User: The target is a carboxypeptidase regulatory-like domain-containing protein from Bacteroidota.

Target sequence: MKIRNLLWMLLLPALLAGCKTEVIPSGDLFITTRYEGMAENNVEVWVYESWQQFQGYEYLVSGFTNDYGEITFTDLEPGKYYLEAEKEKSSYFVLSKVDSVEIVDGRQTNKILNLESPAK

Starting nanobody, numbered sequentially: QVQLQESGGGLVQPGGSLRLSCAASGDPDYGPFFGWYRQSPGKQRELVATITHFWSYQHVYSVKGRFTISRENAKNAWYLQMNSLKPEDTGVYYCHASPDSTNASWGQGTQVTVSS

Co-folded model of the target and the binder:
């Protein structure tokens, strides 16, 4: 009696769980950082989920571009993100870019961040 | 469209201090570069200081160590604290916001006069 009920309930939830979607919508973001048309390495890149989180320094993920000026962020939920890239070239010289991007389910989104210096 | 409003200029004696303020309204996402230029009588306008989200810089050597730029994100505002003021600091100070090295939005300017 008890064992029959236990087996039936255990099998039923497992079968239903096994048939349901295990796929969570996600996309990847591939970023290239450039300055004056050339790859810029060692750029710190921050990804924010909203403007308010950007204003509050509340980033989702961050990292540095490699020697080719490249970084990938994986498994992002679809939607709009704000991007910030900065590199201090010297104590008097900073590169920066703020931008946005749309992440699409099941795809890699490629984004080029053309870093700038202050207006003269 | 961002609109920028300066305040805090005035007349001050040499060695004195002033704090300039810039408030942004409208669409304030005209970053990442925010800062201050100045134009002295008979001279070209020059970039004094810049601030980004994480870093700040002084661009005019003669103000090194005397001026400090800061920002207050909750108010969409940035500031120039000017200490140990000298007569050569006299001029019109403009706040700016820019996305790159060639474009900027400007305030109307605030006069700073340093004289005895």
């Amino acid at each position: 009696m008890k064992i029959r009920n236990l087996l039936w309930m255990l099998l039923l939830p497992a079968l239903l769980a096994g048939c349901k979607t295990e796929v969570i919508p996600s996309g990847d973001l591939f970023i290239t950082t450039r300055y004056e048309g050339m790859a810029e390495n060692n750029v710190e890149v921050w990804v924010y989920e909203s403007w308010q989180q950007f204003q509050g320094y509340e980033y989702l993920v961050s990292g540095f571009t490699n020697d080719y000026g490249e970084i990938t962020f994986t498994d992002l939920e679809p939607g709009k993100y704000y991007l910030e890239a900065e590199k201090e070239k010297s104590s008097y010289f900073v590169l920066s870019k703020v931008d946005s991007v749309e992440i699409v389910d099941g795809r890699q989104t490629n984004k080029i961040l053309n870093l700038e210096s202050p207006a003269k | 469209q961002v609109q920028l409003q300066e305040s805090g200029g005035g007349l001050v004696q040499p060695g004195g201090s002033l704090r300039l303020s810039c408030a942004a309204s409208g669409d304030p996402d005209y970053g990442p570069f925010f800062g201050w230029y100045r134009q002295s009588p008979g001279k070209q306008r020059e970039l004094v200081a810049t601030i980004t989200h994480f870093w700040s810089y002084q661009h005019v050597y003669s103000v090194k160590g005397r001026f400090t730029i800061s920002r207050e994100n909750a108010k969409n505002a940035w500031y120039l604290q000017m200490n140990s003021l000298k007569p050569e600091d006299t001029g019109v100070y403009y706040c700016h916001a820019s996305p790159d090295s060639t474009n900027a939005s400007w305030g109307q300017g605030t006069q700073v006069t340093v004289s005895s």

Model: The structures and effects described here are computed predictions, and real binding may differ.

User: Does Y57→T/S98→M improve the nanobody's predicted affinity?

Model: No, predicted affinity drops. The binder's Y57, in CDR2, rests against target E88, S91, Y92 and V94, while its S98, in CDR3, only grazes target A119. Threonine may cover less of that surface, but the mutant has no reliable pose and either mutation could be responsible. The starting design remains the baseline.

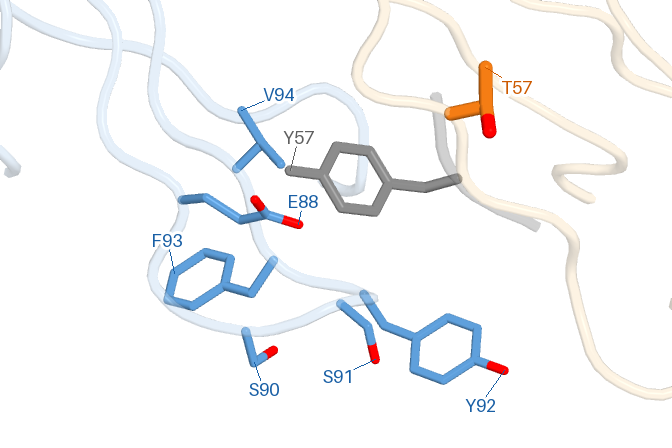
Y57→T near target E88, S91, Y92 and V94, with the old side chain gray, the new one orange and target residues blue. Dashes in these pictures mark polar contacts in a single prediction; only those that persist from model to model count as bonds in the text.

User: Does F33→L/Y57→S help or harm binding in the model?

Model: It harms predicted binding badly. The binder's F33, in CDR1, lies against target S96, E116, S117 and P118. Both mutations replace an aromatic ring with something smaller, which may cost packing at two sites, though no dependable pose emerges to show it.

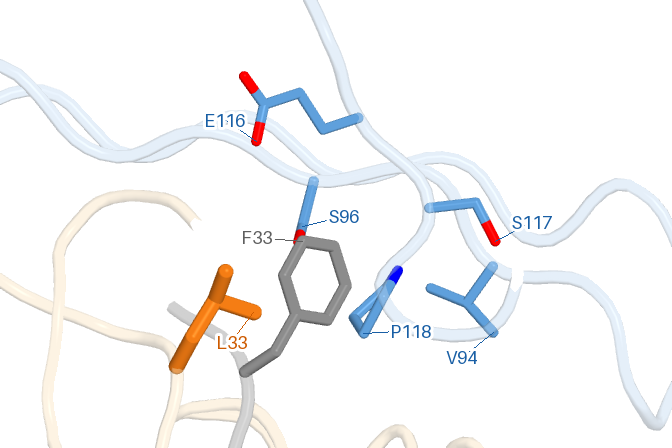
F33→L beside target S96, E116, S117 and P118.

User: What would you expect H53→R to do to binding strength?

Model: Probably strengthen it. The binder's H53, in CDR2, packs against target F54, Y57 and E84 and hydrogen-bonds with all three. Arginine keeps these partners and makes a salt bridge with E84, so its positive charge likely suits this acidic spot. Nearby, binder S56 gains a hydrogen bond to target E86, while binder W55 loses one to target E88. This mutant becomes the baseline.

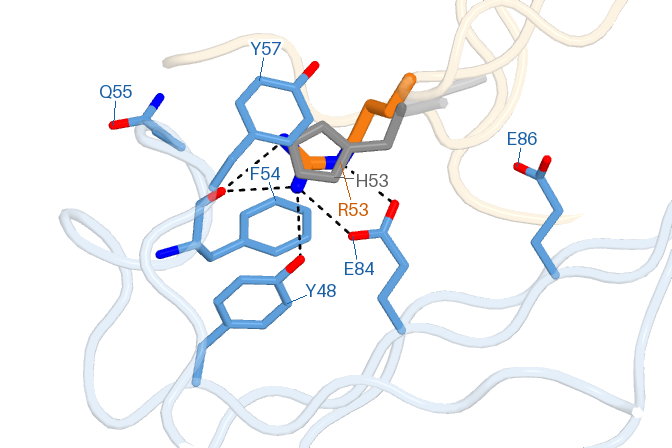
H53→R among target F54, Y57, E84 and E86.

User: What does Y30→F/R53→Q do to predicted affinity?

Model: It reduces it sharply, and the model cannot place the mutant with confidence. The binder's Y30, in CDR1, has no lasting contact with the target. That makes R53→Q the likelier cause, since neutral glutamine cannot form the salt bridge with target E84, but the two are not tested apart.

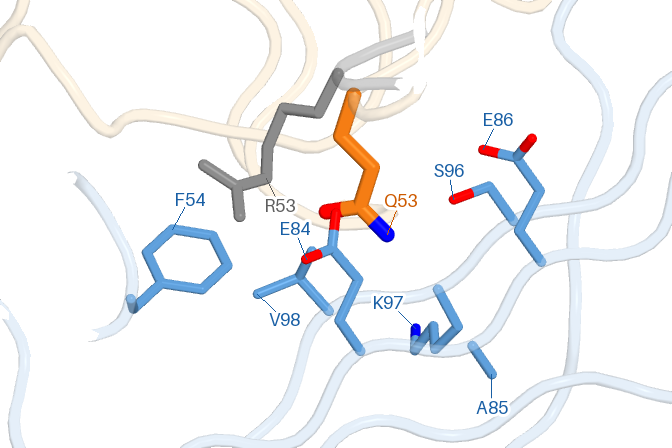
R53→Q near target F54, E84 and E86, with the mutant laid onto the earlier pose.

User: Would F33→R/S56→T outcompete the baseline for the target?

Model: No, it is predicted to lose by a wide margin, with no trustworthy pose. Arginine puts a flexible, charged chain where the binder's F33 ring meets target P118. Threonine adds a methyl group where binder S56, in CDR2, bonds to target E86 and touches V94. Either could disturb the fit.

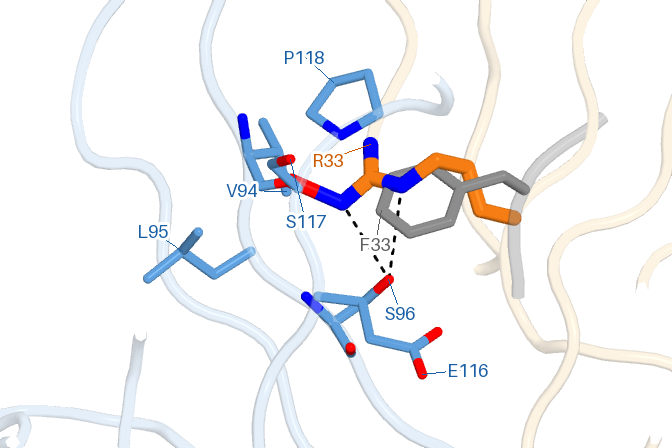
F33→R beside target S96, E116 and P118.

User: Would F54→I strengthen the modelled grip?

Model: No, predicted binding stays roughly where it was. The binder's F54, in CDR2, sits against target W46, Y57, E84 and E86, and isoleucine reaches the same residues, although the pose shifts. An aromatic ring seems unnecessary here. The baseline keeps F54.

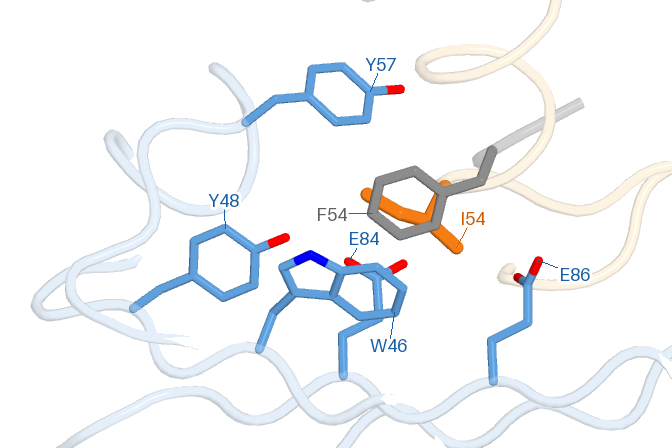
F54→I against target W46, Y57, E84 and E86.

User: Does P32→L improve predicted affinity?

Model: No, it drops steeply. The binder's P32, in CDR1, touches target S96 and V98, and leucine keeps both and adds K97, so the local contacts don't explain the drop. Elsewhere, binder T50 leaves target P118 and binder S56 loses its bond to target E86, though other contacts form. Proline's rigidity may help shape the loop.

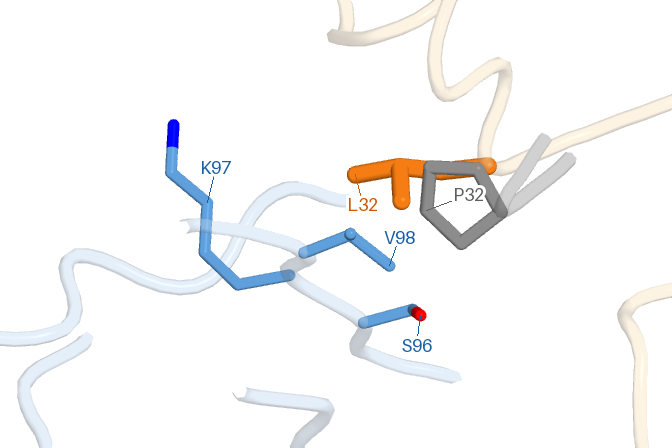
P32→L beside target S96, K97 and V98.

User: Does R53→M/Q58→W help or harm?

Model: It is predicted to harm binding severely. Methionine lacks the charge that pairs binder R53 with target E84. The binder's Q58, in CDR2, lies against target Y92, F93 and P118 and hydrogen-bonds to the V94 backbone, where tryptophan may be too bulky. With no credible pose, both explanations are tentative.

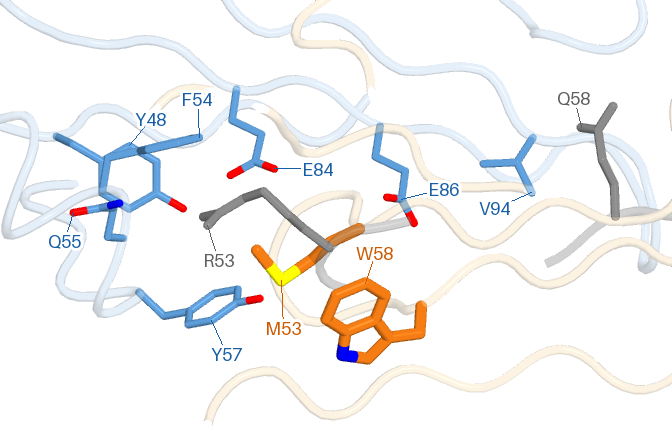
R53→M/Q58→W near target Y57, E84 and V94, with the mutant laid onto the earlier pose.

User: What would you expect from Y57→I/D100→F?

Model: Probably stronger binding. The binder's D100, in CDR3, sits close to target E116, another negative charge. Phenylalanine removes that pairing and packs against target V98 and D99. Binder Y57 only brushes the target in this baseline, as does isoleucine. Less repulsion and new packing at position 100 plausibly explain the gain, though neither mutation is isolated. Both join the baseline.

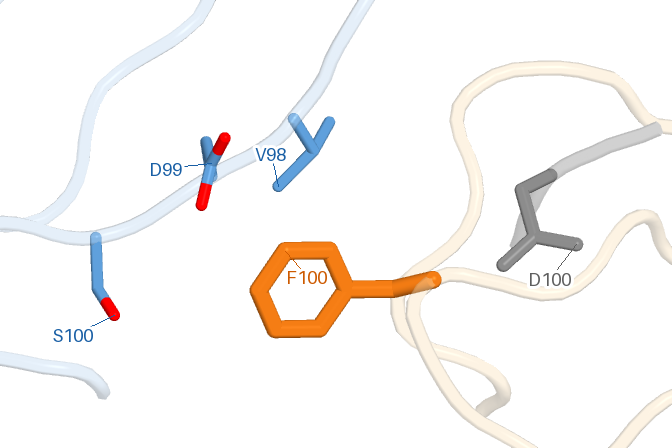
D100→F beside target V98, D99 and S100, with the old binder laid onto the new pose.

User: What does F33→W/R53→K do to affinity in the model?

Model: It reduces predicted affinity greatly and leaves the pose uncertain. The binder's F33 now fits between target V94 to S96 and E116 to P118, where a larger ring may be crowded. Lysine keeps the charge of binder R53 but is shorter and offers fewer hydrogen bonds around target F54 and E84. Either change could matter.

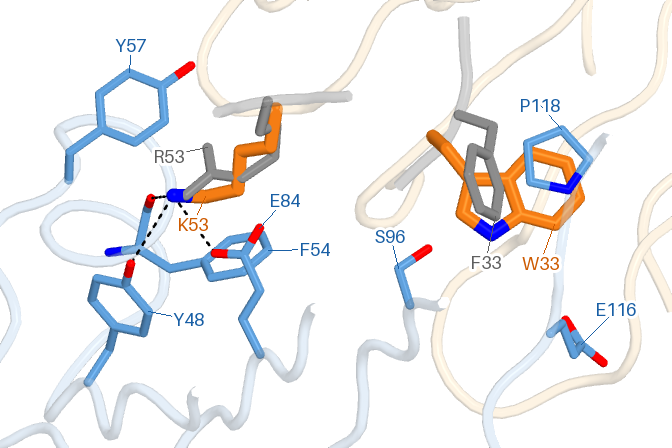
F33→W/R53→K near target F54, E84, S96 and P118.

User: Would F33→R alone outcompete the baseline?

Model: No, it is predicted to lose heavily, with no reliable pose. This single mutation shows that replacing binder F33 can be enough to upset the modelled complex. Although target E116 is nearby, the site appears to favor a nonpolar ring against V94, L95 and P118 over a positive charge.

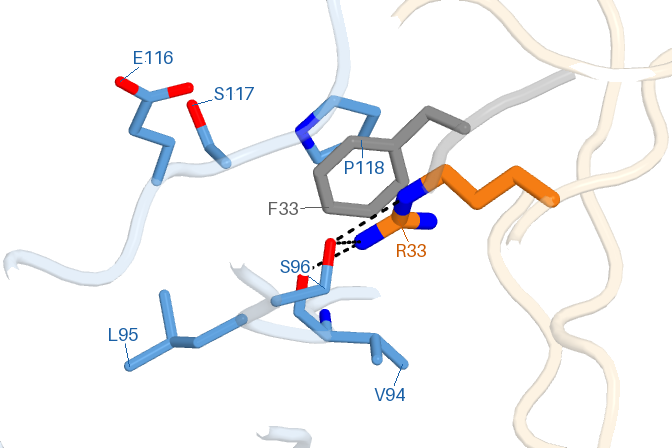
F33→R beside target V94, L95, E116 and P118.

User: Would R53→F/S56→H strengthen the predicted grip?

Model: No, it weakens it drastically. Phenylalanine cannot make binder R53's salt bridge to target E84. Histidine may crowd the spot where binder S56 bonds to target E86 and touches E88 and V94. The model finds no convincing pose, so these are inferences.

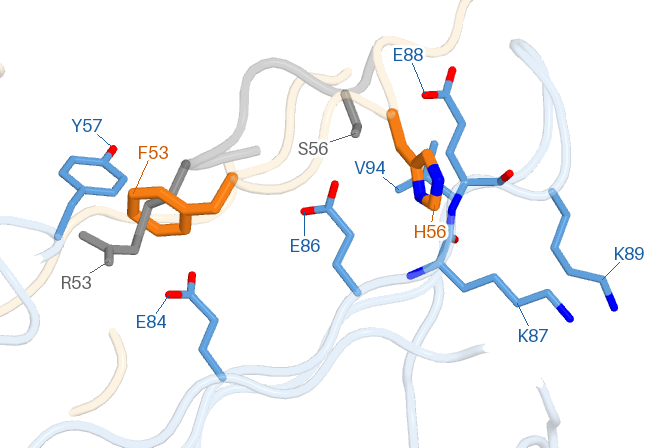
R53→F/S56→H near target E84, E86, E88 and V94, with the mutant laid onto the earlier pose.

User: Does P32→N/R53→V improve predicted affinity?

Model: No, it falls a long way, and the pose is unresolved. Asparagine gives up the rigid ring of binder P32 against target S96 and V98. Valine has neither the reach nor the charge of binder R53 for target E84. Both could contribute.

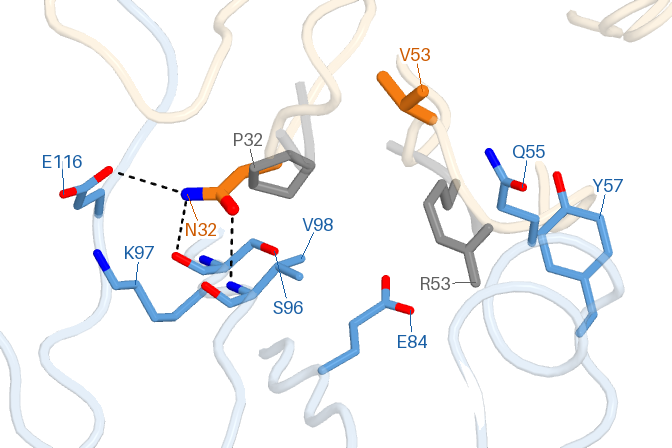
P32→N/R53→V near target Y57, E84, S96 and V98.

User: Does F33→W/H59→Y help or harm?

Model: It harms predicted binding. Of binder F33's partners, tryptophan keeps only target P118. The binder's H59, in CDR2, packs against target Y92 and shares a backbone hydrogen bond with S91, whereas tyrosine just skims Y92. Binder Y37 also loses its bond to the target's A119 backbone. Both larger rings seem to fit less well, but their effects cannot be separated.

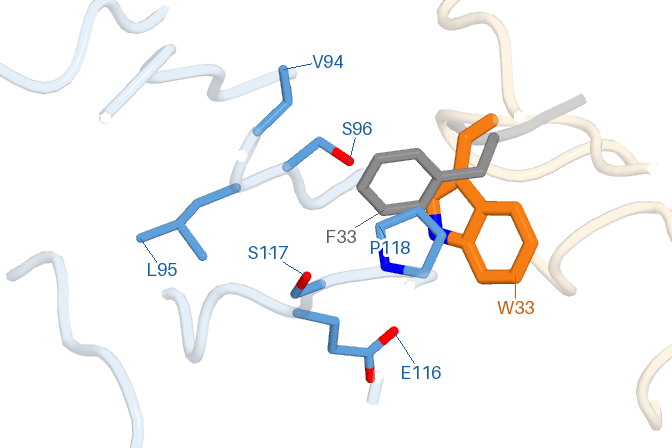
F33→W beside target V94, S96, E116 and P118.

User: What would you expect F54→R/Q58→T to do?

Model: Probably strengthen binding. At binder position 54, arginine keeps the packing against target W46, Y57, E84 and E86, and adds a hydrogen bond to Y48 and a salt bridge to E84. Threonine at binder position 58 lies along target S91 to V94 but loses glutamine's hydrogen bonds and its contact with P118. The contacts point toward arginine as the source of the gain, without proving it. Both mutations enter the baseline.

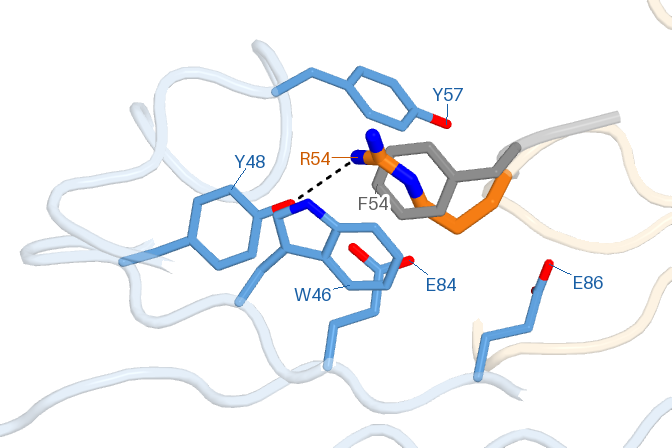
F54→R among target W46, Y48, Y57, E84 and E86.

User: What does P32→Y/W55→T do to predicted affinity?

Model: It reduces it. Tyrosine keeps binder P32's contacts with target S96, K97 and V98 and adds a hydrogen bond to E116. The binder's W55, in CDR2, leans on target Y57, while threonine makes no stable contact, and binder R54 loses touch with that tyrosine too. Lost packing or the missing proline may outweigh the new bond, and the baseline stands.

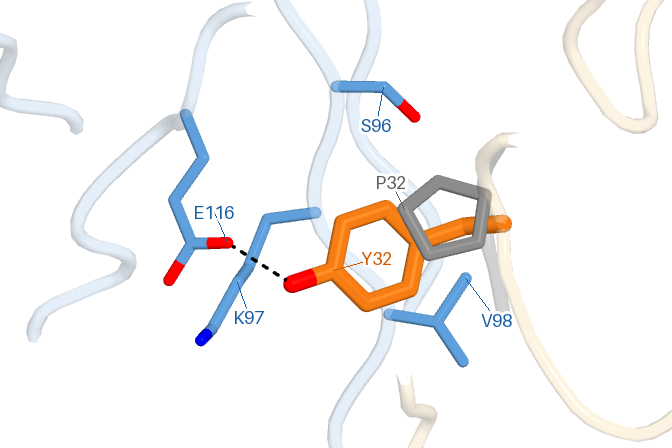
P32→Y beside target S96, K97, V98 and E116.

User: Which design comes out best overall?

Model: The one carrying H53→R/F54→R/Y57→I/Q58→T/D100→F. It is predicted to bind far better than the starting design, with a confidently modelled interface.

Its sequence is: QVQLQESGGGLVQPGGSLRLSCAASGDPDYGPFFGWYRQSPGKQRELVATITRRWSITHVYSVKGRFTISRENAKNAWYLQMNSLKPEDTGVYYCHASPFSTNASWGQGTQVTVSS

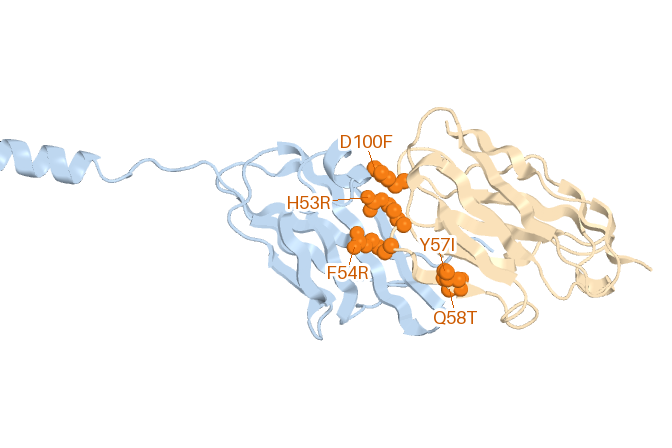
The final complex, with the target pale blue, the binder pale orange and side chains that differ from the start as orange spheres.

User: What does this target want from a binder?

Model: The predictions favor long, positively charged side chains facing target E84 and its aromatic neighbors. Arginine at binder position 53 has the clearest support, and the best design adds a second at 54. Around them, binder T52 and S56 hydrogen-bond to target E86, W55 rests on target Y57, and T58 lies along target S91 to V94.

Elsewhere they favor nonpolar rings: binder P32 against target S96 to V98, F33 against target S96 and E116 to P118, and F100 against target W51, Y82, V98 and D99.

They argue against leucine at binder position 32, arginine at 33 and, less directly, a negative charge at 100 near target E116. Every mutant replacing P32, F33 or R53 fares worse, though most carry a second mutation, so those three residues look safest left in place.